# Editing a nanobody against a polyketide cyclase/dehydrase

The target is a polyketide cyclase/dehydrase from Alphaproteobacteria.

Target sequence: MSEQRGADYAVIEIRGDVDRPVGEVWPIVGGFFDLDKWLGVPCVAQSGDGGIGSIRLVGDAIIEPMIGATQYSYTYAQTEGPMAPFFYHGTVACEGRGEARATIVYTLVYDQSSMDAQKRASERTRIEARFGGAIEAMKRAVLA

Starting nanobody, numbered sequentially rather than by an antibody scheme: EVQLVESGGGLVQAGGSLRLSCVASGIDANLYFMAWYRQPPGNERDWVATISEVKTKYADSVKGRFTVSRDNAKNTLYLQMNSLEPEDTATYYCWDFETFIWGQGTLVTVSS

Computed backbone of the complex, before any changes:
């Protein structure tokens, strides 16, 4: 009997605690167009003002529309870039830990159904390293 | 941690060819998602090409003349530049989308 083959989404969540309240953290890390402030990557507004429907051009090659937001989160997709074929969505969020602390949460979702087990494992390792690095860069920006 | 070193720049006549290399080193170095940029004298850095596992893209000004490739066994990214024009004169940089590290640059001068 053949196995049912549907979408098989990876969900990767990376968290970083910071000893600053959400109100101090989010203005530094939550700007959709502000990647250059903590990552050093070129980032320009292709359209929009940074709210839902805005499009950013990252590294002159990656096109990412903002598709959702809350007070302390935004979610973006990738229509051009290395993860675009995998229906990638990223969410940057900041959660309170009482009045004086926060957690930065980066959630990555993508369709891995076309990947074999070895590729799935290597992709997870690569993504955890990359976005673990992004979390650490955000924490440095907040604490500077 | 990760370092990128470009080489292969030099002086070349218009219409000539040159191949640039970018060697990635470091414990976690890889060529998963890389780009070439160039900075003409007195100007801002311009995007040239991007390569990933799924797609290769080129700036319009270099399409058909430049080819990016990589050799994962040697951790080396290449830029083959053909039909060079004086407007291609620049310092060429490789860049790593995974670590956001730039190389040191290699100068290409195209004389008429």
């Amino acid at each position: 009997m053949s196995e049912q083959r549907g979408a098989d989404y990876a969900v990767i969540e990376i968290r970083g605690d910071v000893d600053r309240p959400v109100g101090e953290v989010w203005p530094i890390v939550g700007g959709f167009f502000d990647l250059d402030k903590w990552l050093g990557v070129p980032c320009v507004a292709q359209s929009g003002d940074g709210g839902i429907g805005s499009i950013r051009l990252v590294g002159d090659a990656i096109i990412e529309p903002m598709i959702g937001a809350t007070q302390y989160s935004y979610t973006y997709a990738q229509t051009e870039g290395p993860m675009a074929p995998f229906f990638y969505h990223g969410t940057v969020a900041c959660e309170g830990r009482g009045e004086a602390r926060a957690t930065i949460v980066y959630t990555l979702v993508y369709d891995q159904s076309s990947m074999d087990a070895q590729k799935r494992a290597s992709e997870r390792t690569r993504i955890e390293a990359r976005f673990g690095g992004a979390i650490e860069a955000m924490k440095r920006a907040v604490l500077a | 941690e990760v370092q990128l070193v470009e080489s292969g720049g030099g002086l070349v006549q218009a219409g000539g060819s040159l191949r640039l290399s970018c060697v990635a080193s470091g414990i976690d170095a890889n060529l998963y998602f890389m780009a070439w940029y160039r900075q003409p004298p007195g100007n801002e850095r311009d995007w040239v090409a991007t390569i990933s596992e799924v797609k290769t893209k080129y700036a319009d000004s270099v399409k058909g003349r430049f080819t990016v490739s990589r050799d994962n066994a040697k951790n080396t990214l290449y830029l083959q530049m053909n039909s060079l024009e004086p407007e291609d004169t620049a310092t060429y940089y490789c860049w790593d989308f995974e670590t956001f590290i730039w190389g040191q640059g290699t100068l290409v001068t195209v004389s008429s």

Nothing here was tested at the bench: all structures and effects on binding are model predictions.

## 1. Y32N/V54N/K57H

In the starting design, our first reference, Y32 in CDR1 rests against target P82 and R126 and hydrogen-bonds to the arginine. In CDR2, V54 also touches P82, and K57 forms a salt bridge with target E80.

The variant scores far below the reference, and the model cannot place it confidently. Giving up an aromatic ring, a hydrophobic contact and a charge pair together probably removes too much.

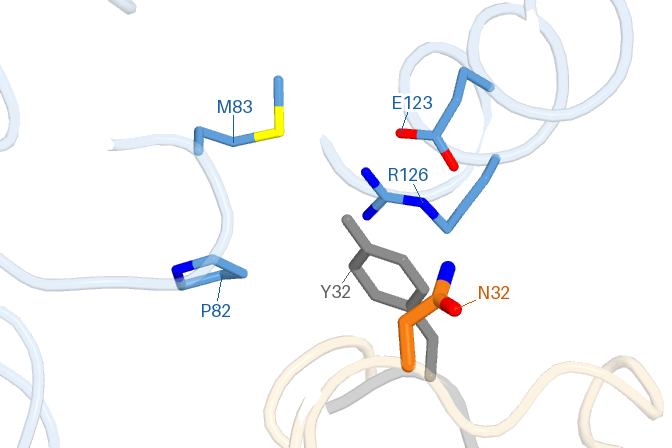
Y32N overlaid on the reference pose, with the old side chain gray, the new one orange and target residues, including P82 and R126, blue. Throughout, dashed lines are the polar contacts of just the one model drawn; only those that persist from model to model count as bonds in the text.

## 2. T99N/F100Y

Both edits fall in CDR3. T99 has no stable partner, while F100 lies against target L39, V41 and R130.

This is a far better predicted binder and becomes the reference. Y100 touches target L39, R130, G133 and A134 and hydrogen-bonds to the R130 backbone, while binder W95 picks up target G40. N99 makes no lasting contact, so the likelier contributor is tyrosine, which keeps the ring and adds a polar tip. Neither edit is tested alone, though.

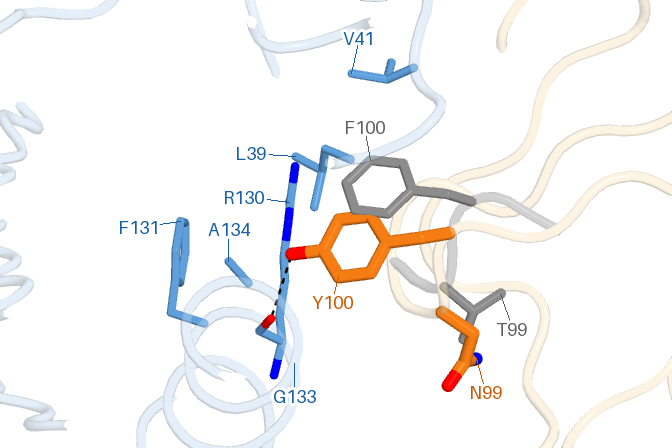
T99N/F100Y beside target L39, V41, R130, G133 and A134.

## 3. T50I/S52R/E98D

In CDR2, T50 touches target A61 and S52 grazes target P82. In CDR3, E98 forms salt bridges with target R126 and R130.

The combination is predicted to be very harmful, leaving no reliable binding mode. Aspartate keeps the charge but has a shorter reach toward the arginines, and the bulky binder R52 may crowd its surroundings.

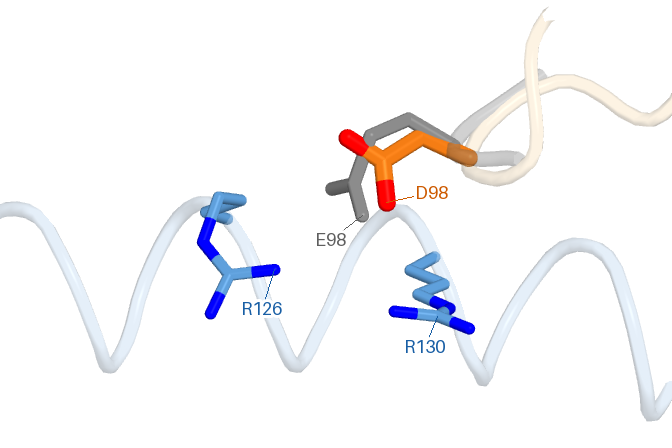
E98D overlaid on the reference pose, near target R126 and R130.

## 4. T50Y/E53R/K57H

All three sites are in CDR2. T50 meets target A61, E53 pairs with target K119 while sitting near the like-charged E123, and K57 pairs with target E80.

The result is a much poorer predicted binder with no dependable placement. Removing the charges behind both salt bridges is a plausible cause, as is fitting a large ring into threonine's space.

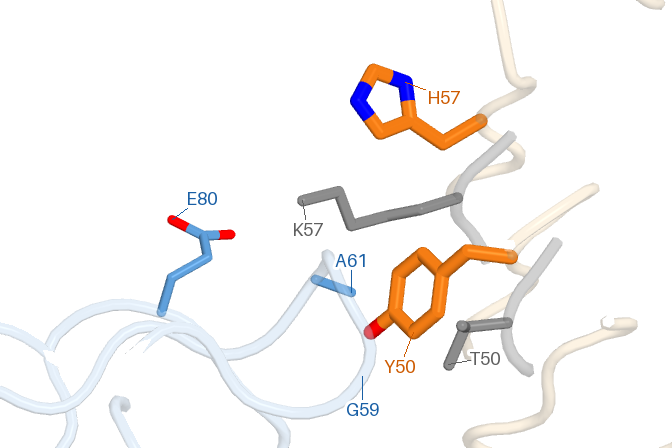
T50Y/K57H with target G59, A61 and E80.

## 5. D28E/F33W/F97Y

In CDR1, D28 has no regular contact and F33 leans on target I62 and P82. In CDR3, F97 touches target V41, G59 and I62.

The variant scores above the reference and replaces it. E28 reaches target S122 and makes a backbone hydrogen bond with R126. W33 covers target G81 and P82, while Y97 sits against target G59, A61 and I62 and hydrogen-bonds to the G59 backbone.

Nearby contacts shift too: target R126 now hydrogen-bonds to binder N99 instead of Y32, and binder E53 loses its salt bridge. Longer reach, a broader ring and an added hydroxyl could each contribute.

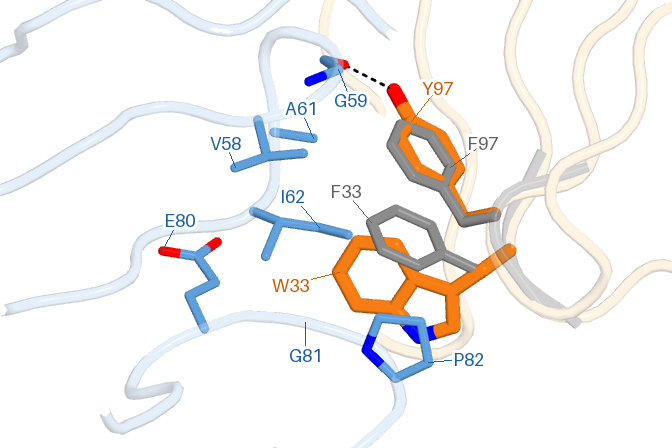
F33W/F97Y near target G59, A61, I62, G81 and P82, with the previous binder overlaid on the new pose.

## 6. W33F/E98F

W33 covers target G81 and P82. Binder E98 now touches that proline too and makes a backbone hydrogen bond with target R130.

Together, the edits are predicted to be strongly harmful. Both new rings touch target P82, and F98 also engages target R126, but binder N99 loses its hold on that arginine. The new packing may not repay that loss and the removal of an acid from a basic patch.

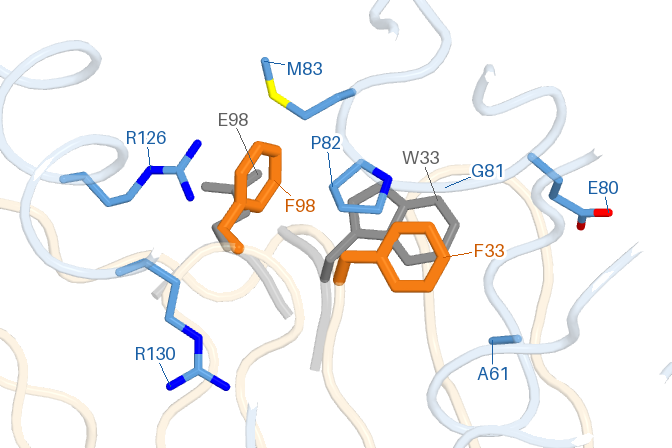
W33F/E98F with target G81, P82, R126 and R130.

## 7. Y97F/N99Q/Y100V

Y97 hydrogen-bonds to the target's G59 backbone, and N99 to target R126. In the current reference, Y100 lies against target L39, V41 and R130.

This variant scores far below the reference, and its position on the target is uncertain. Dropping a hydroxyl, lengthening an amide and removing a ring probably disturbs much of CDR3's fit.

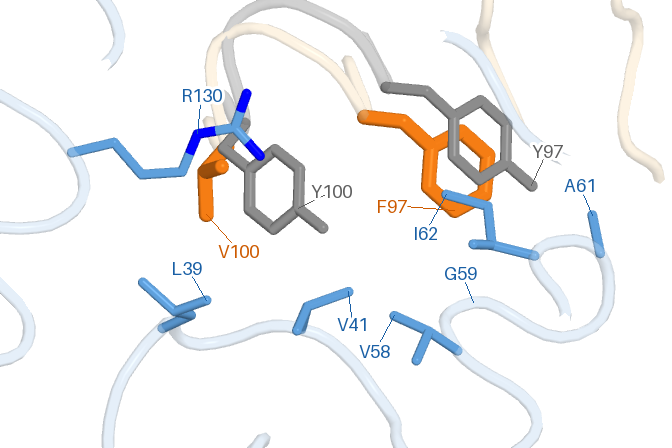
Y97F/Y100V among target L39, V41, G59, I62 and R130.

## 8. W33L/Y100R

These edits replace two aromatics: W33, on target G81 and P82, and Y100, on target L39, V41 and R130.

A far poorer predicted binder results, with no convincing pose. Leucine offers less flat surface than tryptophan, and arginine probably fits badly between hydrophobic side chains and another positive charge.

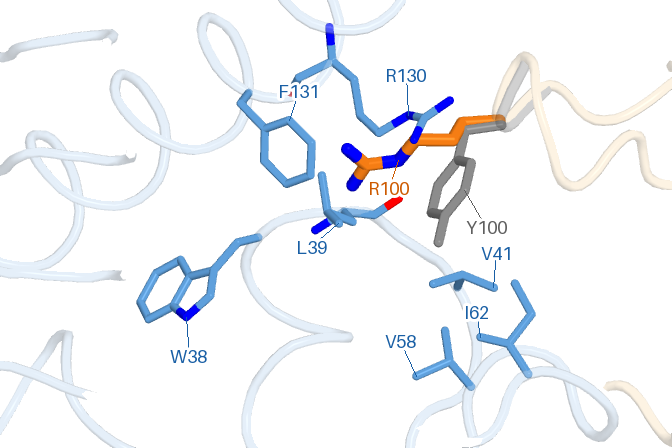
Y100R overlaid on the reference pose, near target L39, V41 and R130.

## 9. N30F/Y100R

N30 in CDR1 only brushes target R126, while Y100 occupies the target's L39, V41 and R130 patch.

The pair is predicted to be very harmful, and the model settles on no clear complex. Since binder W33 is intact this time, suspicion falls on Y100R, although N30F could carry its own cost.

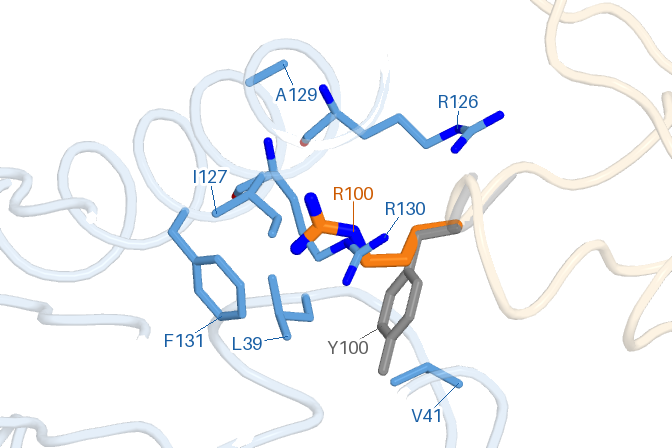
Y100R superimposed on the reference pose, with target L39, V41, R126 and R130.

## 10. T50V/Y97K/Y100G

T50 touches target A61, Y97 lies along target G59, A61 and I62, and Y100 meets target L39, V41 and R130.

The variant scores far below the reference and cannot be positioned reliably. Losing both rings is the likely reason: lysine brings charge to a largely nonpolar surface, and glycine has no side chain to fill the gap.

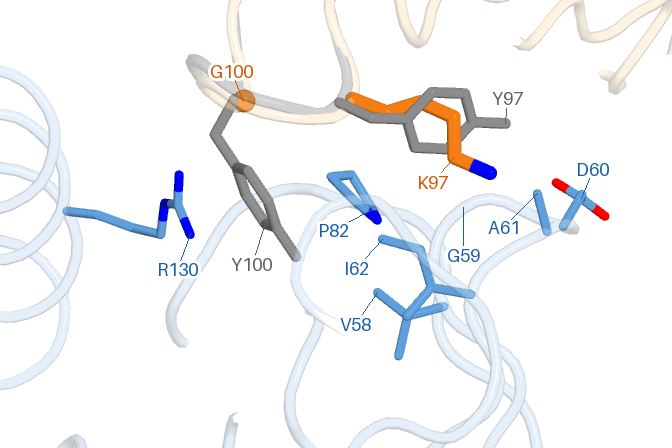
Y97K/Y100G overlaid on the reference pose, near target G59, A61, I62 and R130.

## 11. T50E/E98P

T50 sits against target A61, while E98 touches target P82 and makes a backbone hydrogen bond with R130.

This is a much poorer predicted binder, and it adopts a different pose. P98 retains those contacts, but E50 has no consistent partner. An acid may be unwelcome near target A61 and D60, and proline may restrict the shape of CDR3.

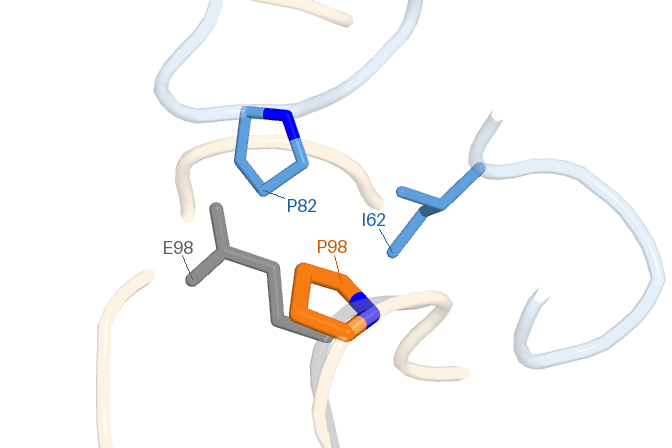
E98P near target I62 and P82, with the reference overlaid on the new pose.

## 12. W33Y/Y100F

Both swaps are aromatic for aromatic. W33 rests on target G81 and P82, and Y100 on target L39, V41 and R130.

The edits are predicted to be highly harmful. The new rings keep the same partners, so their contacts do not explain the drop. The cost may be indirect: binder N99 loses its hydrogen bond to target R126, and framework Y37 no longer packs against target D60.

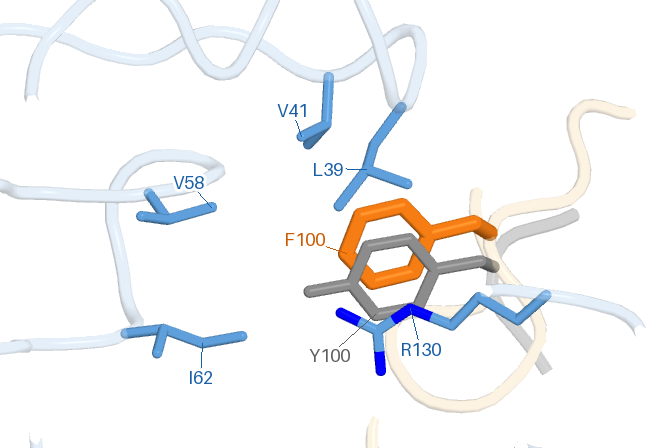
Y100F beside target L39, V41 and R130.

## 13. Y97F/Y100F

This variant removes only the hydroxyls of Y97, which bonds to the target's G59 backbone, and Y100, which sits by target L39, V41 and R130.

It scores far below the reference. Both rings stay on the target, but the G59 bond from position 97 disappears, binder Y37 lets go of target D60, and binder E28 leaves target S122. At least one hydroxyl matters, perhaps by keeping the wider interface aligned.

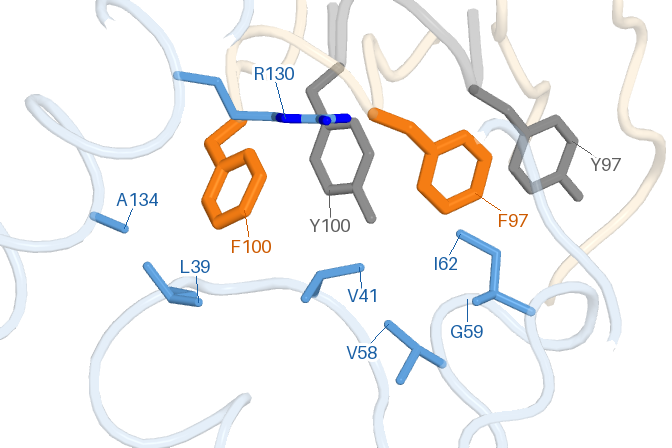
Y97F/Y100F with target L39, G59, I62 and R130.

## 14. E28D/E98K

E28 contacts target S122 and R126, while E98 contacts target P82 and R130.

The variant is a poorer predicted binder, though by less than the earlier losses. D28 hardly reaches target S122. K98 gains a salt bridge with target E123 but sits near the positive K119 and R126, and binder N99 and W102 lose hydrogen bonds. Repulsion and shorter reach may outweigh the new charge pair.

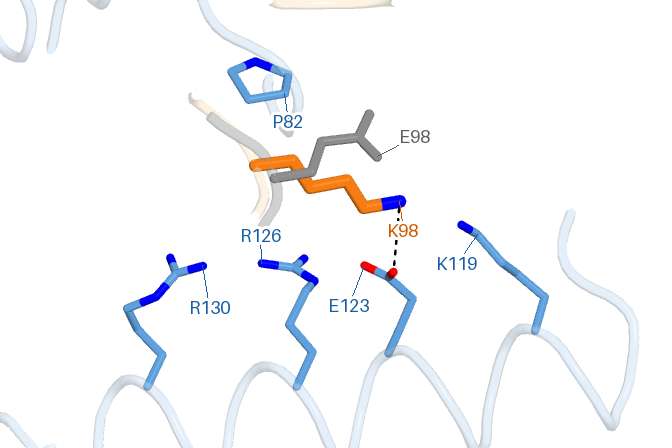
E98K among target K119, E123, R126 and R130.

## 15. S52T/E53P

Neither S52 nor E53, both in CDR2, keeps a stable target contact in the reference.

The pair is predicted to be helpful and is carried forward. T52 and P53 make no stable contacts either, so direct interactions do not explain the gain. A branched side chain and a proline might steady the loop.

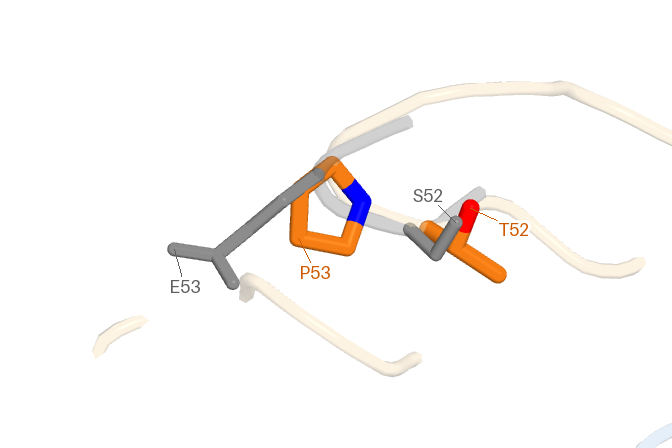
S52T/E53P, with no target residue close enough to be drawn.

## What this target wants from a binder

The best design is variant 15, which carries D28E/F33W/S52T/E53P/F97Y/T99N/F100Y. It is a far better predicted binder than the start, with a confidently modelled interface.

Final sequence: EVQLVESGGGLVQAGGSLRLSCVASGIEANLYWMAWYRQPPGNERDWVATITPVKTKYADSVKGRFTVSRDNAKNTLYLQMNSLEPEDTATYYCWDYENYIWGQGTLVTVSS

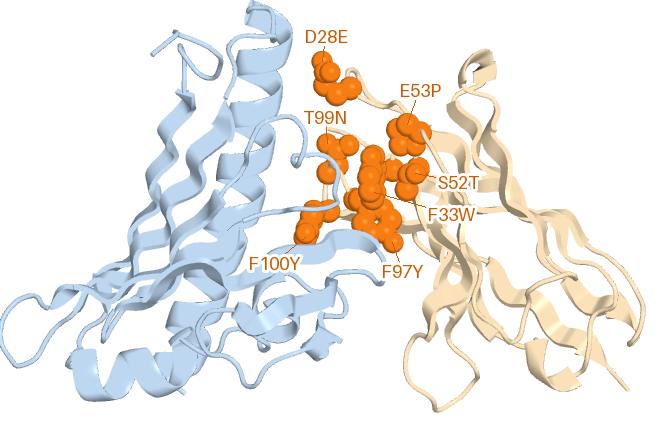
The final complex, with the target pale blue, the binder pale orange and side chains that differ from the start as orange spheres.

The predictions favor aromatic side chains at three binder positions: W33 over target G81 and P82, Y97 along target G59, A61 and I62, and Y100 against target L39, V41 and R130. Unedited residues support them. Framework Y37 and W47 meet target D60, while binder W95 and W102 cover the target loop from G40 to P42. Rings that also donate hydrogen bonds seem well suited here, since binder Y37, Y97 and W102 all bond to the backbone of target glycines.

Around target R126, the predictions favor acidic and polar partners: binder E28 and E98 form salt bridges with it, and N99 adds a hydrogen bond. In CDR2, K55 pairs with target E80, and T52 with P53 appears to help indirectly.

The predictions argue against small or positive residues at binder positions 97 and 100, removing both tyrosine hydroxyls, shrinking W33, and replacing T50 or E98. Every variant combines edits, so these single-position preferences remain inferences.